A methionine in one of the target's loops was the landmark of this site, touched by both the first and third helices of the starting 66-residue minibinder. The target was the cytochrome c-type biogenesis protein H Ig-like domain-containing protein from Burkholderiales, possibly a single domain of it. Nothing was assayed, and every structure and effect on binding was a model's prediction.

Target sequence: MARELQGALVEARERAGQPTQPAATEPSTGTAANGAGSSIQGRVTLADKVKALASPEDTVFVFARPMQGSKAPLAVLRKQVKDLPFDFMLDDSLAMSPAMSLSTAHEVQVGARISKSGNPMPQPGDLQGLTATVTVGAKDVRVEIGETVR

Starting binder: MSLRERILRKLMEIYESFKSSGGSAEEFERAFEEFMRLVKRRVRDENLYMNLYFAFDFYMEDLENR

In silico complex, binder last:
Amino acid sequence: MARELQGALVEARERAGQPTQPAATEPSTGTAANGAGSSIQGRVTLADKVKALASPEDTVFVFARPMQGSKAPLAVLRKQVKDLPFDFMLDDSLAMSPAMSLSTAHEVQVGARISKSGNPMPQPGDLQGLTATVTVGAKDVRVEIGETVR
Amino acid sequence: MSLRERILRKLMEIYESFKSSGGSAEEFERAFEEFMRLVKRRVRDENLYMNLYFAFDFYMEDLENR
């Protein structure tokens, strides 16, 4: 296991040696631009019963994962509790690759998690809300954070 | 295939190995911790880390719900 991981990292390192940058710049300012056919828009709220458990600086992750197939996330964005309640848009600008993006899915689950560590890995005391099935393209998805993780 | 995609696929391969062999969620968690340590030593990409942690969370949910 460790040897196989190390081999994969070595291959990746050789490619990553190129410095580059991106032209893909302004995704944060161009949230309006496009991806409307392959996007999800909605609003995240914090349930009253758990408000006392969240601090303003805690990180809020909003994510989409496919209902079928790979379990890898298709889009994740980051906000803070002090931004709640907030509107969000998930689209392909948030994807790690074209093969793992909202454009490759039809139905997803959308979720939001408050993390005190800033790490998406769930820990005792983190808070979460999950939707039922959402069709990609939906524009009024509501996500209420109201449950404690584990 | 990009560096990010290869690293994500490697985590998926590790997960499938544990799932097919009947490995426990606790063992997968330990393997993931080692995986992340190696990734963080070689690559500085906070978006990649965020996606790997979410993938891990989803895989753990899958193992625990079996």
């Amino acid at each position: 296991m460790a040897r196989e991981l190390q081999g994969a990292l070595v291959e990746a390192r050789e490619r990553a040696g190129q410095p580059t940058q991106p032209a893909a710049t302004e995704p944060s300012t161009g949230t309006a631009a496009n991806g409307a056919g392959s996007s999800i828009q909605g609003r995240v709220t914090l349930a009253d019963k758990v408000k006392a458990l969240a601090s303003p600086e805690d990180t809020v992750f909003v994510f989409a994962r496919p209902m079928q197939g790979s379990k890898a996330p298709l889009a994740v964005l980051r906000k803070q509790v002090k931004d709640l309640p907030f509107d969000f848009m998930l689209d392909d600008s948030l994807a790690m690759s074209p093969a793992m993006s909202l454009s490759t899915a039809h139905e997803v689950q959308v979720g939001a998690r408050i993390s005190k560590s800033g790490n998406p890995m769930p820990q005792p005391g983190d808070l979460q809300g999950l939707t039922a099935t959402v069709t990609v393209g939906a524009k009024d998805v509501r996500v209420e954070i109201g449950e404690t993780v584990r | 295939m990009s560096l990010r995609e290869r690293i994500l696929r490697k985590l998926m391969e590790i997960y499938e190995s544990f799932k097919s062999s009947g490995g426990s969620a606790e063992e997968f968690e330990r393997a993931f911790e080692e995986f992340m340590r190696l990734v963080k030593r070689r690559v500085r990409d906070e978006n990649l880390y965020m996606n790997l942690y979410f993938a891990f969370d989803f895989y753990m949910e899958d193992l625990e719900n079996r």

That methionine, Met96, met binder Arg4, Leu8, Leu48 and Asn51. Nearby, binder Met50, Phe54 and Phe58 covered a hydrophobic patch formed by target Phe61, Phe63, Pro73 and Val76, while binder Asp57 and Glu61 made salt bridges to target Arg113 and Arg65. The binder's first two helices also lay against the target's N-terminal helix. This design served as the initial lead.

Given Arg42 to Leu and Asn51 to Ser, the model expected greatly diminished binding. Binder Arg42 had sat near the like-charged target Arg13, and Asn51 had rested against target Pro73 and Met96. The variant could not be placed reliably. Shortening Asn51 may have cost more than relieving the repulsion gained, though the swaps were not tested separately.

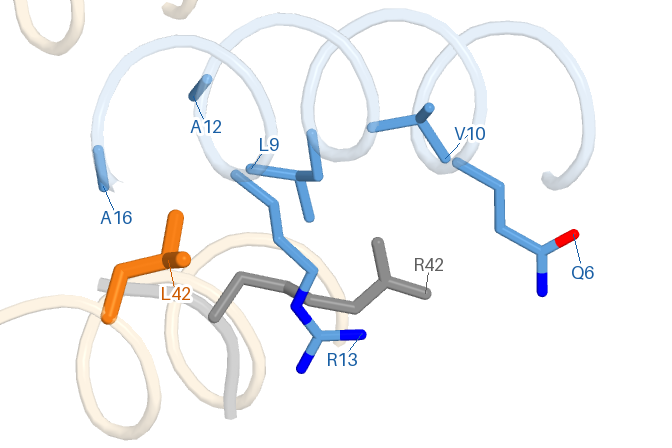
Arg42 to Leu, with the old side chain in gray, the new one in orange, and target residues including Leu9 and Arg13 in blue. Dashes in these pictures mark polar contacts in a single prediction; only those that persist from model to model count as bonds in the text.

Model output for Met50 to Pro with Phe58 to Leu was severely impaired binding. In the third helix, Met50 had touched target Phe61, Val76 and Pro120, and Phe58 had reached target Phe63, Arg65 and Lys71 through Pro73. No dependable complex emerged. Proline could have distorted the helix, and leucine offered less surface than the ring.

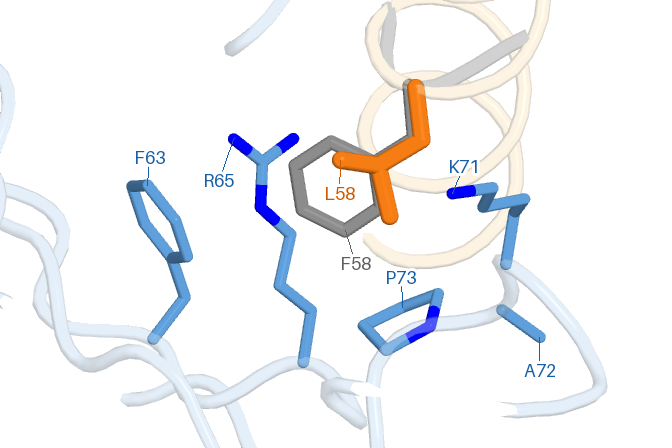
Phe58 to Leu, laid onto the earlier pose beside target Phe63, Arg65 and Pro73.

Predicted affinity after Arg4 to His and Ala55 to Gln stood far below that of the current lead. Binder Arg4 had leaned on target Met96, while Ala55 had only grazed target Ala72 and Pro73. The new arrangement was uncertain, but glutamine may have crowded that loop, or histidine may have lacked arginine's reach.

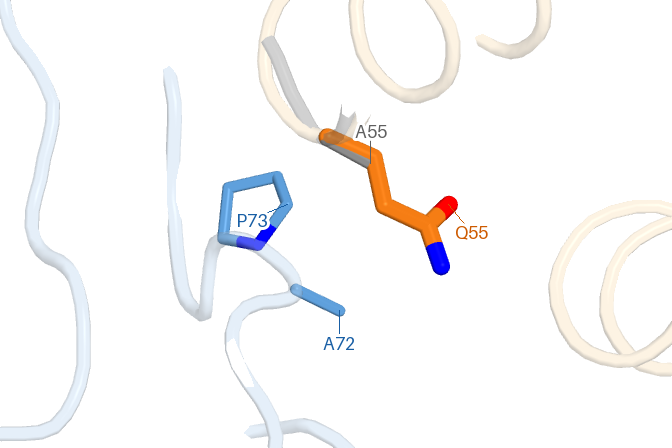
Ala55 to Gln, overlaid on the earlier pose with target Ala72 and Pro73.

In the model, Leu38 to Lys and Asp62 to Lys, placed in the current lead, seemed strongly unfavorable to binding. Leu38 in the second helix had contacted target Leu5, and binder Asp62 had just reached target Lys71. The variant had no trustworthy placement. Plausibly, one lysine put charge into a greasy contact and the other faced a like charge.

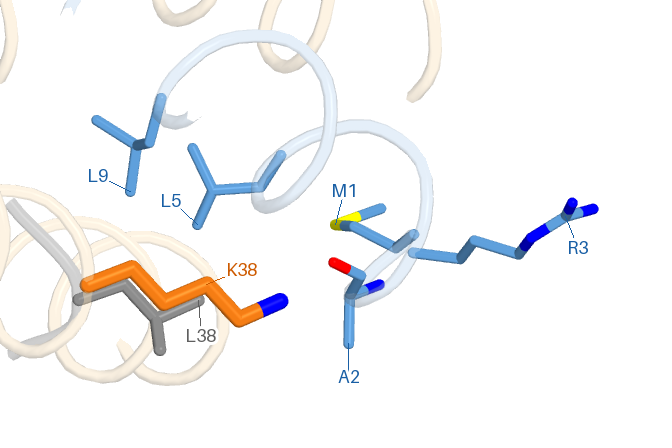
Leu38 to Lys, superimposed on the earlier pose near target Ala2, Leu5 and Leu9.

Relative to the current lead, Phe18 to Lys with Tyr53 to Trp was predicted to disfavor complex formation heavily. Binder Phe18 had covered target Met1, and Tyr53 had lain on target Pro120 and Met121. With the new contacts unresolved, either the loss of a hydrophobic ring in the first helix or a bulkier ring in the third could have been responsible.

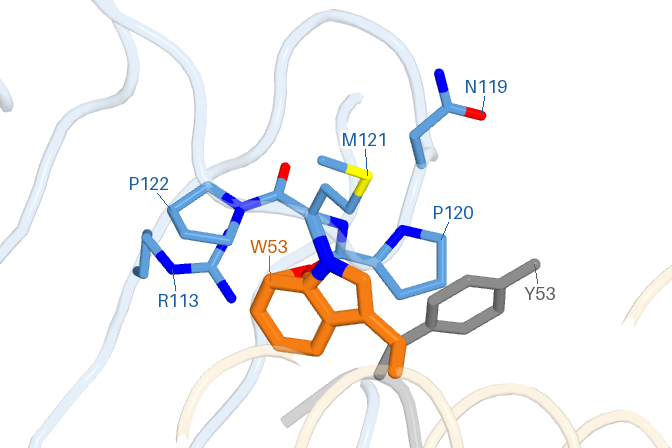
Tyr53 to Trp beside target Pro120, Met121 and Pro122.

When Met1 to Gln and Arg42 to Leu were introduced into the binder, computed binding weakened sharply. The binder's Met1 had only brushed target Arg15, and its Arg42 had faced target Arg13. No convincing complex was found, and these old contacts did not explain so large a loss.

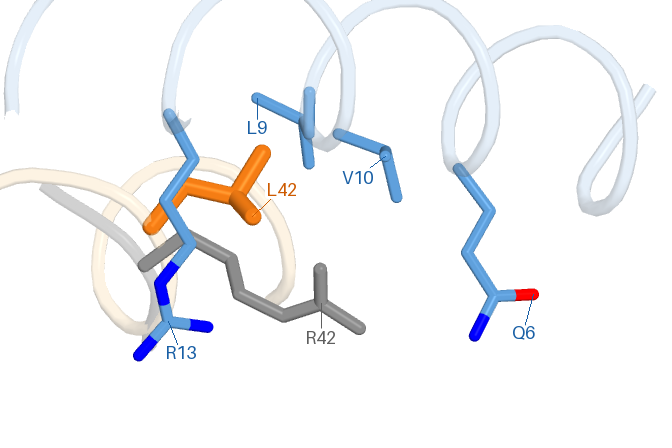
Arg42 to Leu, laid onto the earlier pose with target Gln6, Leu9, Val10 and Arg13.

Given Ala31 to Leu and Asp57 to Glu, the model expected much poorer binding. Ala31 in the second helix had scarcely met target Met1, while binder Asp57 had paired with target Arg113 and touched Pro122. The variant's position was unclear. Since glutamate kept the charge, crowding by the larger leucine was a reasonable but unproven explanation.

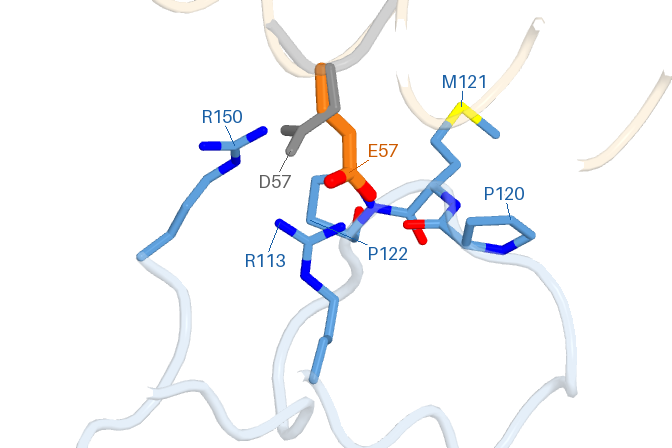
Asp57 to Glu, overlaid on the earlier pose near target Arg113, Pro122 and Arg150.

For Leu48 to Ala with Phe58 to Asn, the model returned greatly impaired binding. Binder Leu48 had pressed against target Met96, and Phe58 had spanned target Phe63 and the Pro73 loop. No reliable pose remained. Both swaps removed nonpolar surface, probably leaving these hydrophobic parts of the target less well covered.

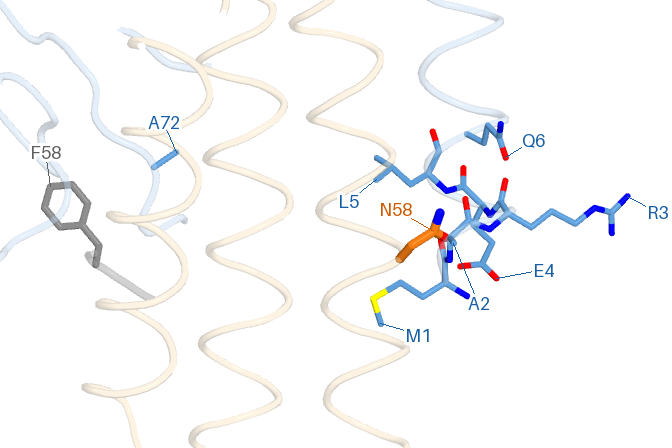
Phe58 to Asn, superimposed on the earlier pose, with target Met1 through Gln6 and Ala72 drawn.

Modelled affinity after Asn51 to Leu and Asp57 to Glu stood below that of the current lead, by less than in the preceding variants. Binder Asn51 had fitted against target Pro73 and Met96, and Asp57 had bridged to target Arg113. The new contacts could not be trusted, but leucine's shape may have suited position 51 poorly despite its nonpolar neighbors.

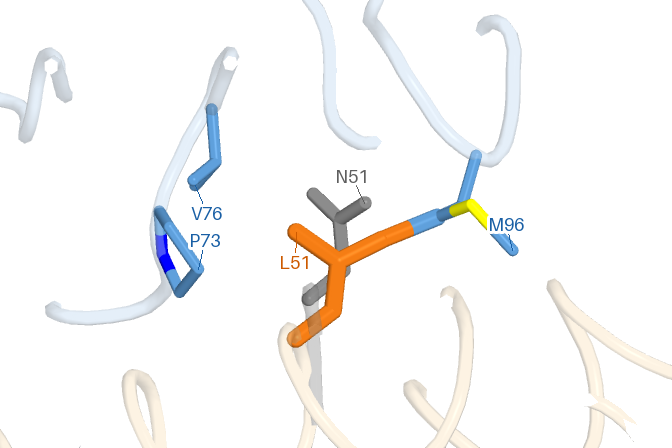
Asn51 to Leu among target Pro73, Val76 and Met96.

Leu48 to Arg and Tyr59 to Trp, when placed in the current lead, appeared highly unfavorable to predicted binding. Binder Leu48 had met target Met96, and Tyr59 had lain along target Lys71. The model settled on no clear complex. A charge beside the methionine and a larger ring beside the lysine were both plausible liabilities.

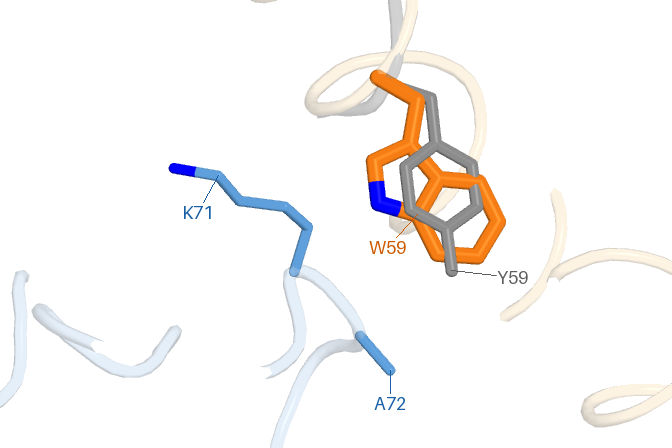
Tyr59 to Trp, laid onto the earlier pose beside target Lys71 and Ala72.

Relative to the current lead, Glu5 to Ile with Tyr59 to Arg seemed to disfavor the modelled complex strongly. Binder Glu5 had touched target Ser97, and Tyr59 had touched target Lys71. The variant's placement was doubtful, but isoleucine's side chain could not hydrogen-bond to the serine, and arginine may have repelled the lysine.

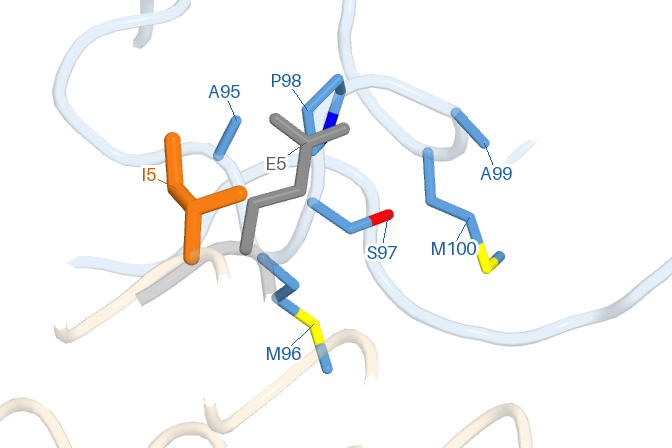
Glu5 to Ile near target Met96, Ser97 and Met100.

With Phe58 to Leu and Glu64 to Trp introduced, binding was predicted to weaken greatly. Binder Glu64 had made no lasting target contact, whereas Phe58 had nestled among target Phe63, Arg65 and the Pro73 loop. No secure pose resulted. Losing the ring was the likelier cause, in line with the other Phe58 swaps, although each had come with a second change.

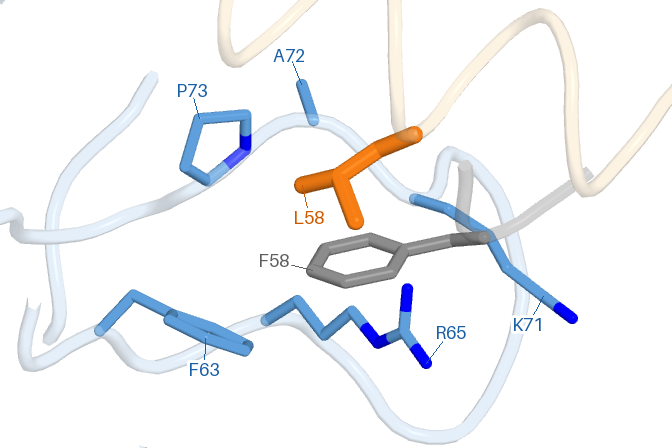
Phe58 to Leu with target Phe63, Arg65, Lys71, Ala72 and Pro73.

Given Leu3 to Ala and Glu5 to Asp, the model expected sharply diminished binding. These first-helix residues had contacted target Ala12 and Ser97, respectively. The new interface was undefined, but shortening both side chains may have loosened the hold on the target's helix and loop at once. The starting design remained the current lead.

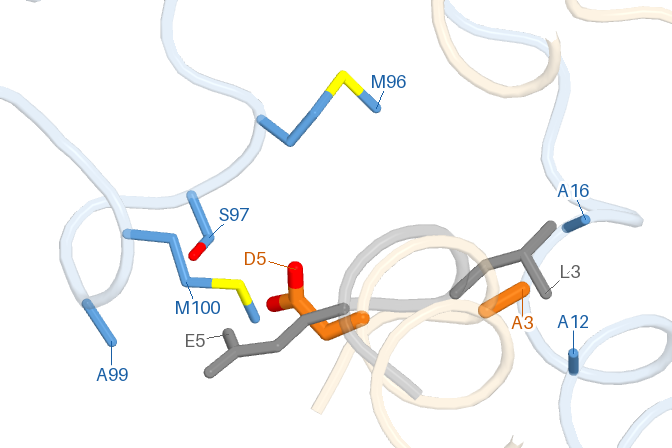
Leu3 to Ala and Glu5 to Asp, overlaid on the earlier pose near target Ala12, Ala16 and Ser97.

Model output for Asp57 to Glu with Tyr59 to Ser was greatly improved binding, and this variant became the current lead. Binder Glu57 kept the salt bridge to target Arg113 and the contact with Pro122, while Ser59 only skimmed target Lys71. Binder Glu5 gained a hydrogen bond to target Ser97, and binder Leu8 and Met12 reached target Ala72 and Lys71, respectively, as Phe58 lost touch with Ala72. Removing the tyrosine may have let that loop settle against the first helix. Glu57 had also appeared in two losing variants, which hinted at a role for the serine without isolating it.

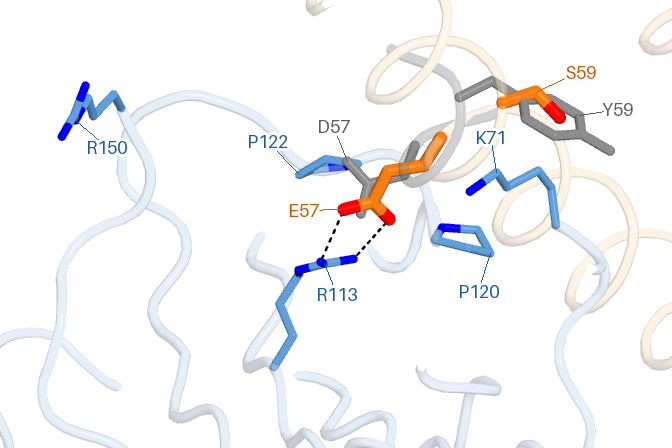
Asp57 to Glu and Tyr59 to Ser with target Lys71, Arg113 and Pro122.

Predicted affinity after Asn47 to His and Met60 to Arg stood above that of the current lead, so both swaps were carried forward. Binder Asn47 had made only glancing contact with target Arg78 and Met96. His47 lay against target Leu94 and Met96 and hydrogen-bonded to the Leu94 backbone. Binder Met50 also gained target Leu77, although the Glu5 hydrogen bond and some contact with the target's N-terminal helix were lost. Position 60 had no steady target contact before or after, making histidine the likelier contributor.

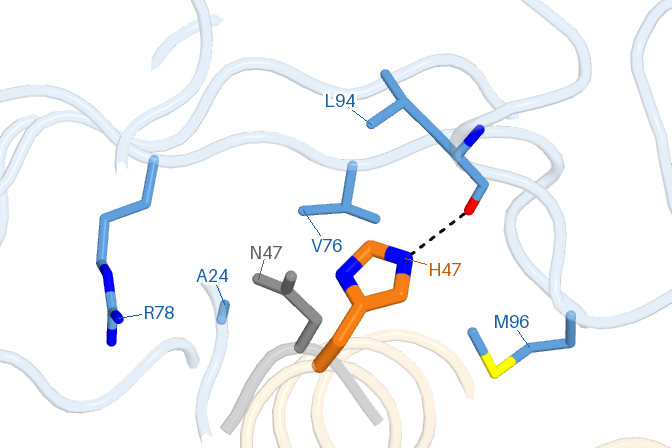
Asn47 to His beside target Arg78, Leu94 and Met96.

Placed in the current lead, Asn51 to Ser and Tyr53 to Ser seemed very unfavorable to computed binding and were not kept. Binder Ser51 still touched target Met96 but no longer reached Pro73, while Ser53 retained the contact with target Pro120. Binder Met12 also lost target Ala72. The smaller side chains probably left thinner packing against both proline-bearing loops.

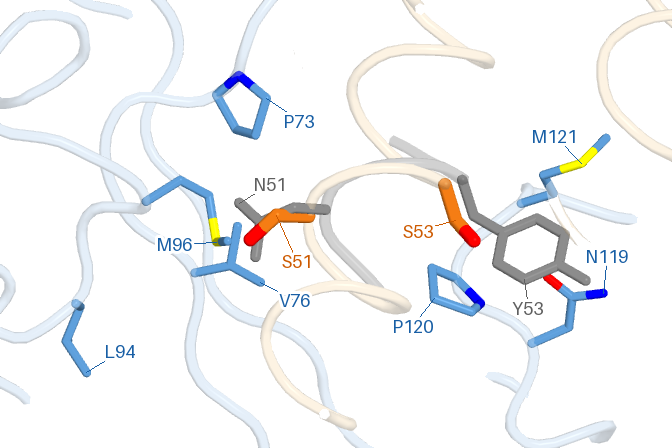
Asn51 to Ser and Tyr53 to Ser near target Pro73, Met96 and Pro120.

Relative to the current lead, Arg42 to Leu with Arg44 to Ser was predicted to leave complex formation about the same, and the lead stood. Binder Leu42 replaced the like-charge pairing with packing against target Leu9 and Arg13 and a backbone hydrogen bond to Arg13. Binder Phe35 and Leu38 gained target Leu9, and Leu3 gained target Ala16. Loop position 44 made no steady contact either way. The added contacts did not explain why the outcome stayed level.

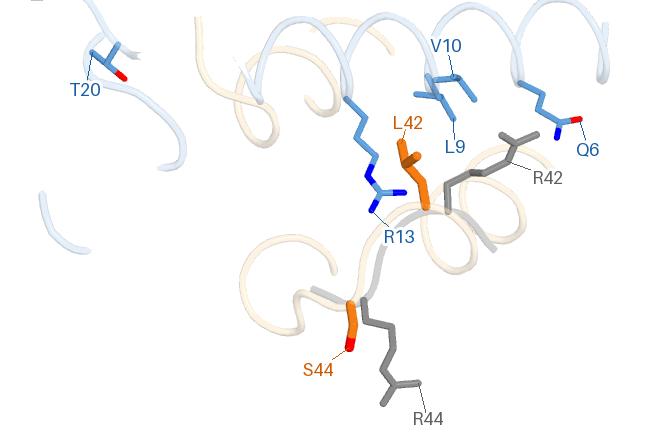
Arg42 to Leu and Arg44 to Ser with target Leu9, Val10 and Arg13.

The best design overall carried Asn47 to His, Asp57 to Glu, Tyr59 to Ser and Met60 to Arg. It was predicted to bind far better than the start, with a confidently modelled interface.

Final binder: MSLRERILRKLMEIYESFKSSGGSAEEFERAFEEFMRLVKRRVRDEHLYMNLYFAFEFSREDLENR

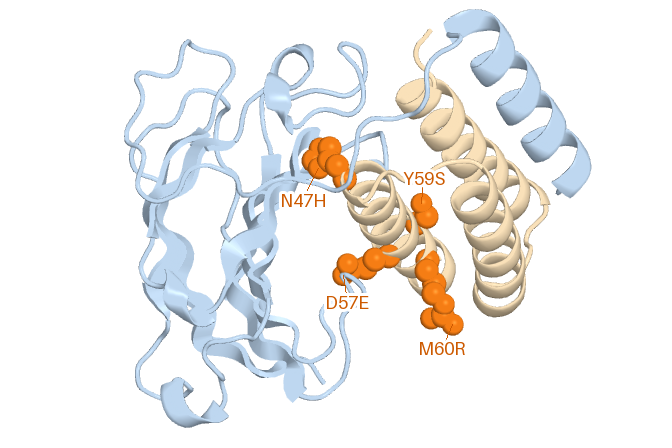
The whole final complex, with the target in pale blue, the binder in pale orange, and side chains that differ from the start as orange spheres.

Because every variant paired two swaps, preferences at single positions remained inferences. The predictions favored an interface carried mainly by the binder's third helix, with Met50 and the aromatic Phe54 and Phe58 covering target Phe61, Phe63, Pro73 and Val76. Around target Met96, they favored nonpolar binder Leu8 and Leu48, an Asn51 that also reached target Pro73, and a His47 able to pack and to bond with the target backbone. Acidic side chains suited the basic rim, where binder Glu57, Glu61 and Asp62 paired with target Arg113, Arg65 and Lys71. The best design also had a small serine at 59, kept Tyr53 on target Pro120, and held the target's N-terminal region with hydrophobic Ile7, Ile14, Phe35 and Leu38.

The predictions disfavored variants that removed the ring at binder position 58, replaced Asn51, shrank or charged Leu48, put proline in the third helix, or placed tryptophan or arginine at 59. Variants with lysine at 18, 38 or 62, larger residues at 31 or 55, or swaps at 3 to 5 also fared badly. No variant that removed the like charge at 42 was predicted to bind better, even when it added contacts.